Our target is the toxin component of a toxin-antitoxin system from Alphaproteobacteria.

Target sequence: MEIEFDPAKDEANRQKHGVGLSLALVVLSNLVGEIPDERHDYGEARINGFGLVVGRLYVCTYTLRGEVFRVISVRKANKREQSKWLSA

Starting nanobody, numbered sequentially along the chain: EVQLVESGGGLVQPGGSLTLSCAASGFTFSFDIMAWYRQAPGKKRELVAYIFDYGNARYMKSVKGRFTISRDNAKNSVYLQMNSLRAEDTAVYYCAAIGGGSGRVYWGQGTLVTVSS

All the structures and binding changes we discuss are computed, not measured.

We begin with V105K, in the binder's CDR3. Carrying it, the binder forms a far weaker predicted interaction than the parent sequence, our best design so far. Val105 rests against the target's Ile3 and Leu25. Lysine brings a charge to that hydrophobic patch, a plausible reason why no reliable binding pose emerges.

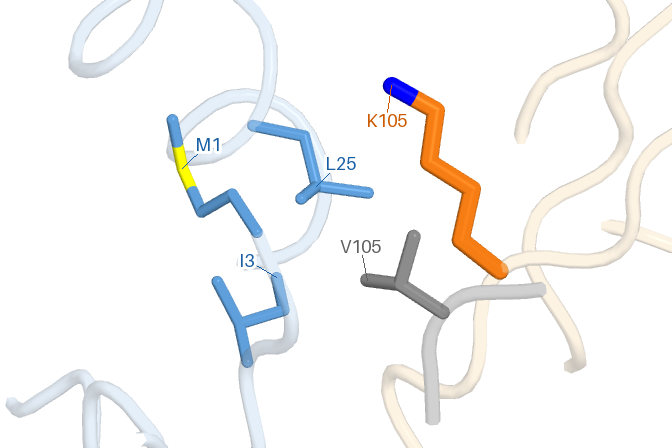
V105K beside target Met1, Ile3 and Leu25, with the old side chain gray, the new one orange and target residues blue. Dashes in these pictures mark polar contacts in a single prediction; the text counts only contacts that most of the models share.

The next variant, I98L, also in CDR3, has far lower predicted affinity than the parent sequence. Ile98 nestles among the target's Ile3, Ser22 and Leu25. Leucine is similarly hydrophobic but branches one carbon farther out, so shape seems to matter here.

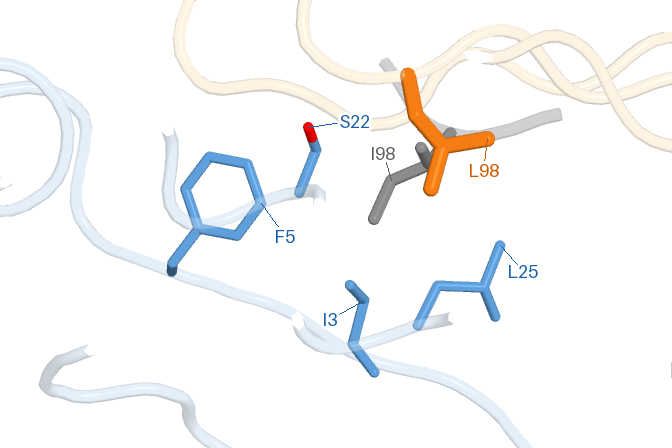
I98L with target Ile3, Phe5, Ser22 and Leu25.

For D32T in CDR1 with S102G in CDR3, the predicted binding outlook is strongly negative. Asp32, although near the target's like-charged Asp10, forms a salt bridge to its Arg14 and a hydrogen bond to its Ser22. The binder's Ser102 bonds backbone to backbone with target Phe5. Lost charge or a floppier loop could be responsible.

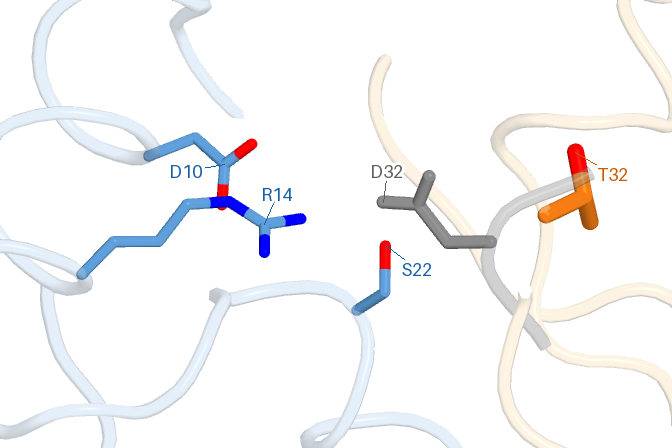
D32T laid onto the parent's pose, with target Asp10, Arg14 and Ser22.

If the binder takes on D32M and G101F, we expect its engagement to be severely impaired. Methionine cannot keep the salt bridge to target Arg14. In CDR3, Gly101 only grazes the target's Phe5, Asp6, Pro7 and Asp10, and a phenyl ring may not fit there. We cannot separate the two effects.

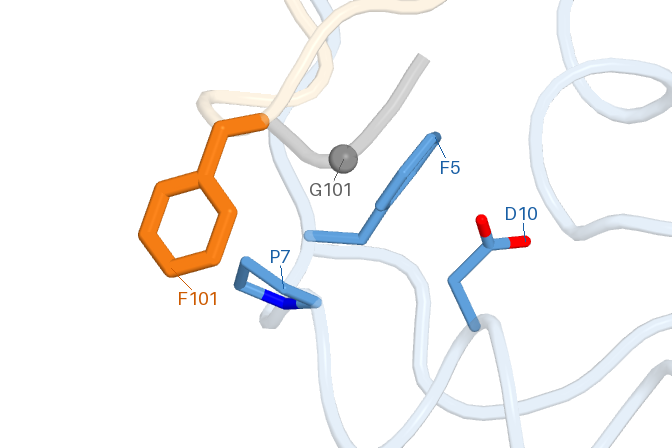
G101F laid onto the parent's pose, with target Phe5, Pro7 and Asp10.

Carrying D32P and the CDR2 mutation R58N, the binder forms a much weaker modelled interaction. Proline removes the charge facing target Arg14 and constrains the backbone, while asparagine shortens a side chain that lies against target Val54. Either could contribute.

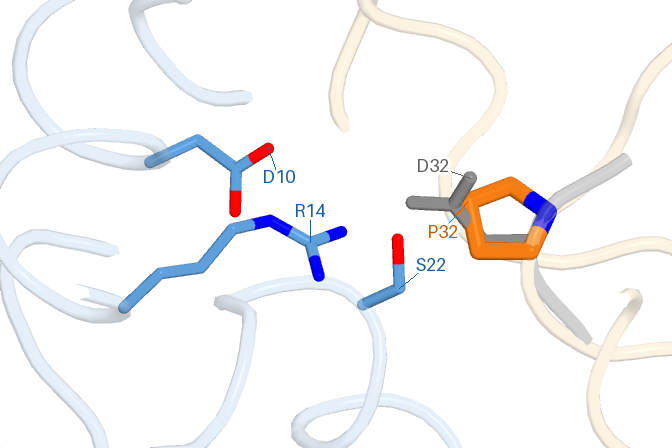
D32P superimposed on the parent's pose, with target Asp10, Arg14 and Ser22.

Variant V105I has far lower computed affinity than the parent sequence. Isoleucine keeps valine's branching and adds just one carbon, yet the complex can no longer be placed with confidence. Space beside the target's Ile3 and Leu25 is probably tight.

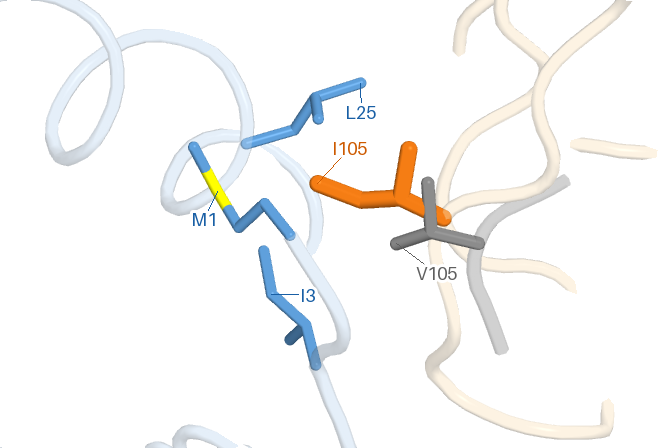
V105I superimposed on the parent's pose, with target Met1, Ile3 and Leu25.

For I33L in CDR1 together with R58N, the predicted outlook is positive. Ile33 contacts the target's helix at Ser22 and Leu23, whereas Leu33 keeps only the latter. Asn58 merely brushes target Val54, where arginine made firmer contact. These sparser contacts don't explain the gain, and neither mutation can claim it alone. Both enter the parent sequence.

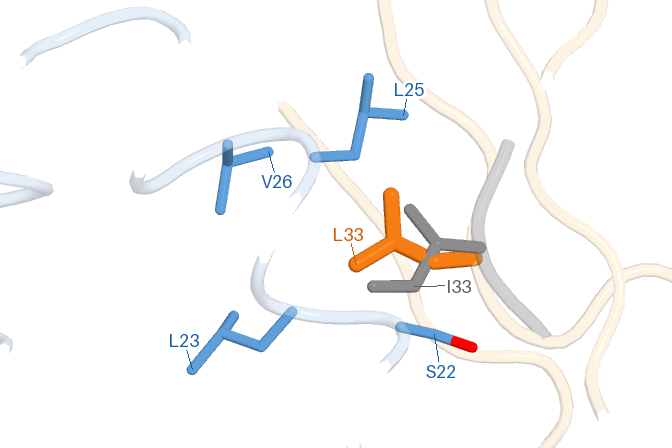
I33L with target Ser22, Leu23, Leu25 and Val26.

If the binder now takes on Y59S in CDR2 and S102E, its engagement is predicted to be preserved. Position 59 loses a faint contact with target Val54, and position 102 loses its backbone bond to target Phe5. Elsewhere, packing shifts from the target's Leu23 toward its Leu25 and Ser29, perhaps compensating. We keep neither mutation.

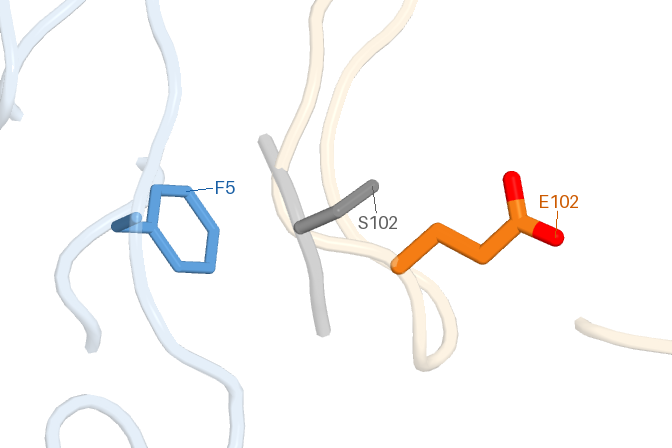
S102E with target Phe5.

Carrying G103S in CDR3, the binder forms a stronger predicted interaction than the parent sequence. Gly103 only skims the target, but Ser103 makes a backbone hydrogen bond with target Phe5 and packs against both it and the nearby Pro7. Serine, being less flexible, may steady the loop for this pairing.

Meanwhile, the binder's Leu33 moves from target Leu23 to Leu25, which binder Tyr37 now packs against too. The binder's Leu47 trades target Val26 for Ser29, and its Asp32 no longer sits close to target Asp10. G103S joins the parent sequence.

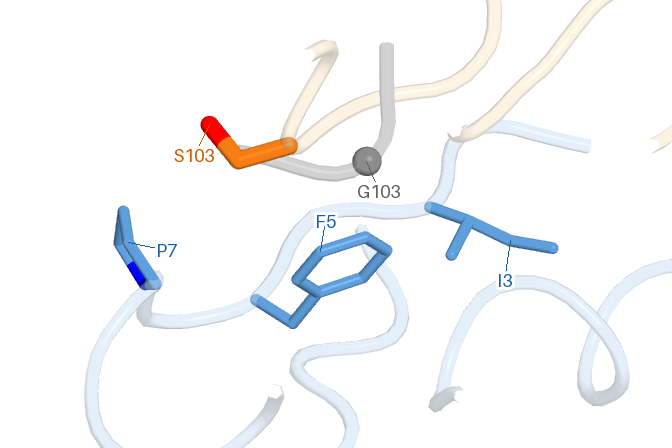
G103S with target Ile3, Phe5 and Pro7.

Variant L33M has far lower predicted affinity than this new parent sequence. Leu33 leans on target Leu25. Methionine is also hydrophobic, but its longer, unbranched chain may fit the helix less snugly.

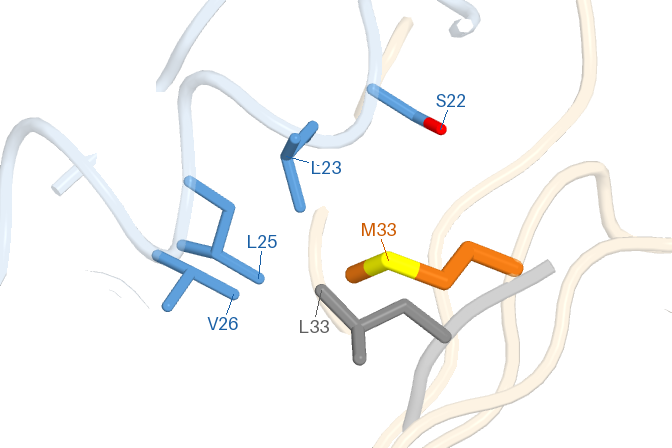
L33M with target Ser22, Leu23, Leu25 and Val26.

For L33Y with V105H, the computed outlook is strongly negative. Both original residues touch target Leu25, and Val105 also contacts the target's Glu2 and Ile3, pairing with the latter's backbone. Larger, more polar rings could disrupt either site.

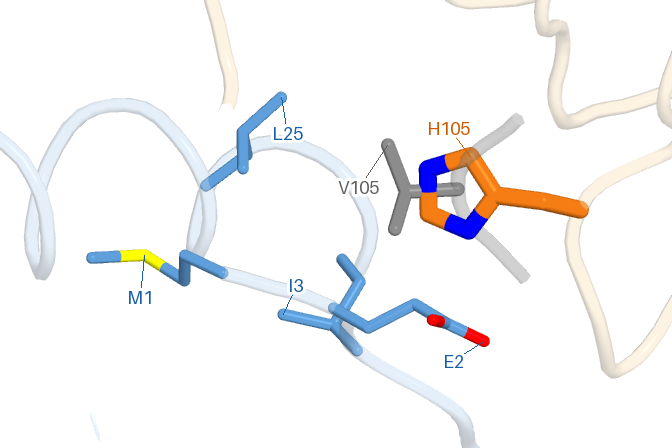
V105H with target Met1, Glu2, Ile3 and Leu25.

If the binder takes on L33F and the CDR3 mutation R104M, its engagement is predicted to suffer greatly. Phenylalanine may crowd target Leu25. Arg104 lies against target Glu4 and forms a salt bridge with target Glu2, which neutral methionine cannot reproduce. This trial doesn't tell us which matters more.

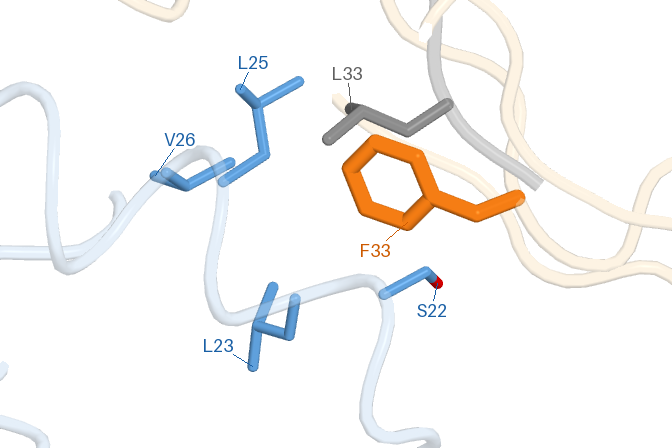
L33F with target Ser22, Leu23, Leu25 and Val26.

Carrying D32T alone, the binder forms a far weaker predicted interaction than the parent sequence. Here the change is isolated. Threonine could in principle still hydrogen-bond to target Ser22, but it has no charge to offer target Arg14, suggesting that the salt bridge is important.

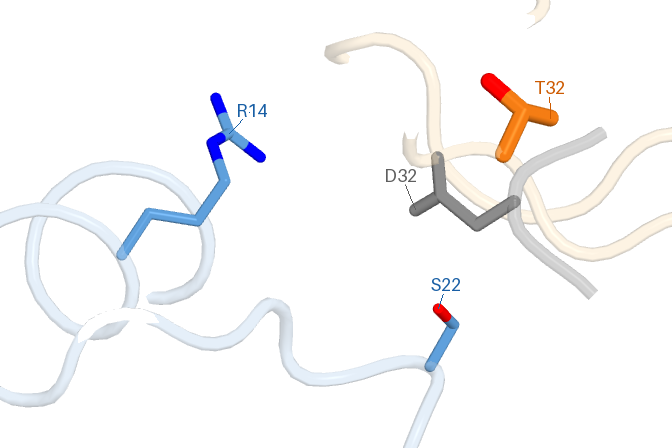
D32T with target Arg14 and Ser22.

Variant S102I has similar predicted affinity to the parent sequence. With binder Ser103 now supplying the backbone bond to target Phe5, position 102 hardly meets that residue, whether as serine or isoleucine. The extra hydrophobic surface apparently has little to pack against, and serine stays.

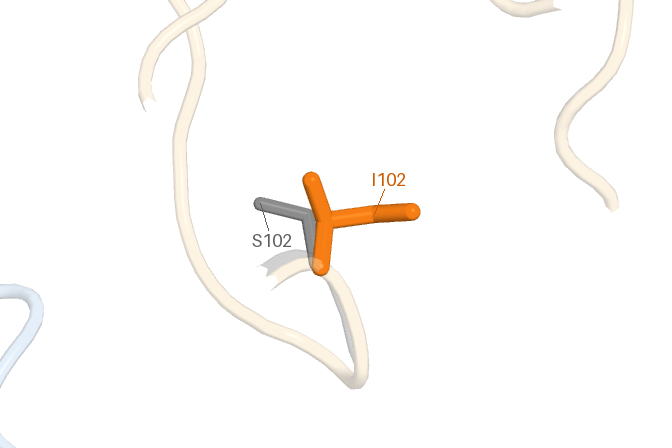
S102I, with no target residue near enough to be drawn.

For Y50R, in CDR2, the predicted outlook is sharply negative. Tyr50 sits against target Val26 and hydrogen-bonds to the backbone of target Val54. Arginine can donate hydrogen bonds too, but a flexible, charged chain is probably a poor substitute for a ring among these valines.

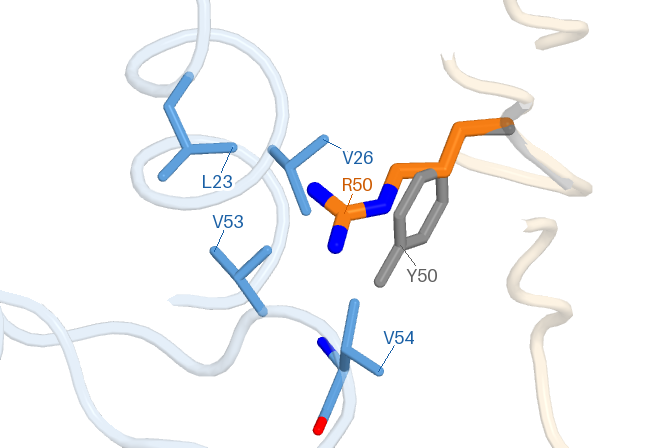
Y50R laid onto the parent's pose, with target Leu23, Val26, Val53 and Val54.

If the binder takes on N58V and S102K, we expect its engagement to be preserved. Before and after, position 58 only grazes target Val54, and position 102 only grazes target Phe5. Such marginal contacts seem to tolerate different chemistry. The parent sequence stands.

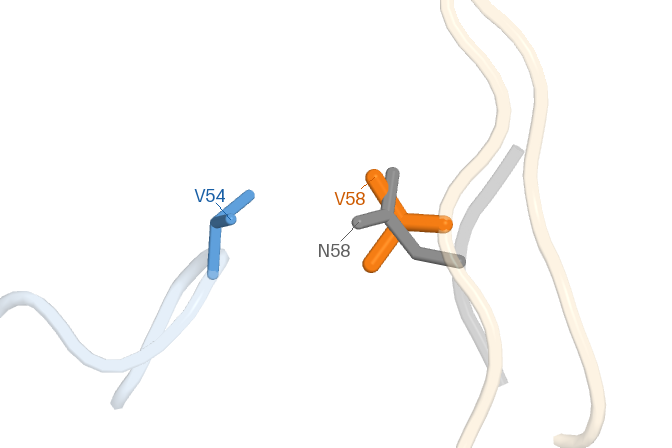
N58V with target Val54.

Carrying S103V and R104Y, the binder forms a much weaker modelled interaction. Valine's branching may disturb the backbone pairing with target Phe5, while tyrosine gives up the charge facing target Glu2. With no dependable structure for the variant, both explanations remain open.

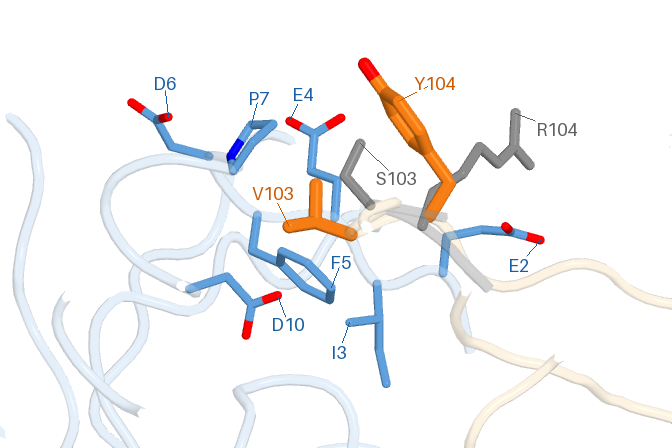
S103V and R104Y laid onto the parent's pose, with target Glu2 through Pro7 and Asp10.

The variant combining D32S and R104T has far lower predicted affinity than the parent sequence. Small hydroxyl side chains replace the charged partners of the target's Arg14 and Glu2. Polarity alone probably cannot stand in for charge, though we cannot apportion the loss.

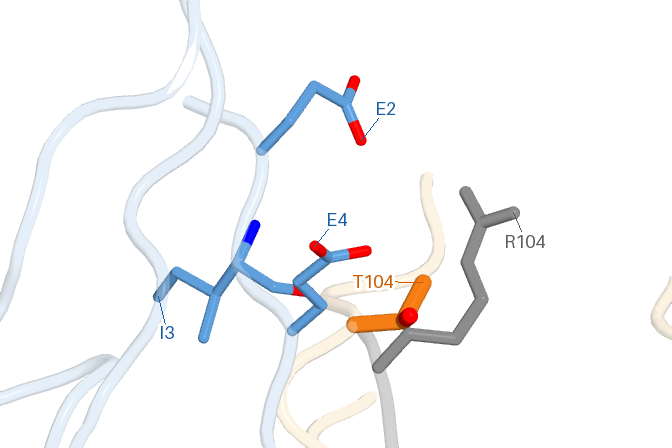
R104T laid onto the parent's pose, with target Glu2, Ile3 and Glu4.

The best design in this series therefore carries I33L, R58N and G103S, and its predicted binding is far better than the starting nanobody's.

Its sequence is: EVQLVESGGGLVQPGGSLTLSCAASGFTFSFDLMAWYRQAPGKKRELVAYIFDYGNANYMKSVKGRFTISRDNAKNSVYLQMNSLRAEDTAVYYCAAIGGGSSRVYWGQGTLVTVSS

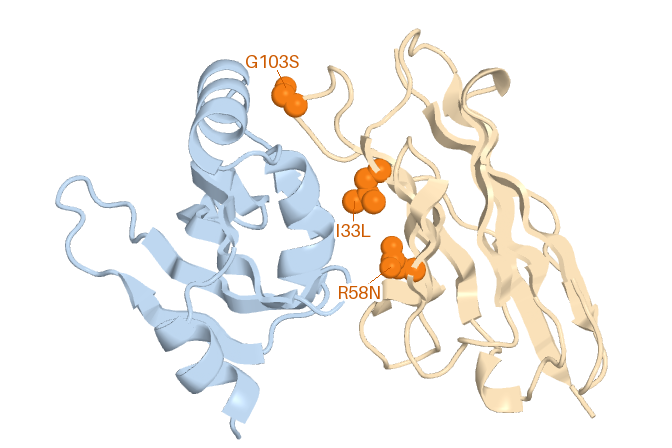
The whole final complex, with the target pale blue, the binder pale orange and the side chains changed by I33L, R58N and G103S as orange spheres.

So what does this target want? The predictions favor closely fitted aliphatic side chains around its Leu25, supplied by the binder's Leu33, Ile98 and Val105. They favor a CDR3 whose Ser103 and Val105 pair with the target's backbone at Phe5 and Ile3. They also favor complementary charges: binder Asp32 facing target Arg14 and, less certainly because it is never changed alone, binder Arg104 facing target Glu2.

The binder's Tyr50 offers a ring to target Val26 and a hydrogen bond to the backbone of target Val54. Its Tyr37, Leu47, Phe52 and Trp107 complete the modelled interface but go untested, while positions 58, 59 and 102 appear more forgiving.

The predictions argue against neutralizing the binder's Asp32, putting a positive charge at its positions 50 or 105, or assuming that similar hydrophobic residues are interchangeable. Around the target's Leu25, even one added carbon or a shifted branch can sharply reduce predicted binding.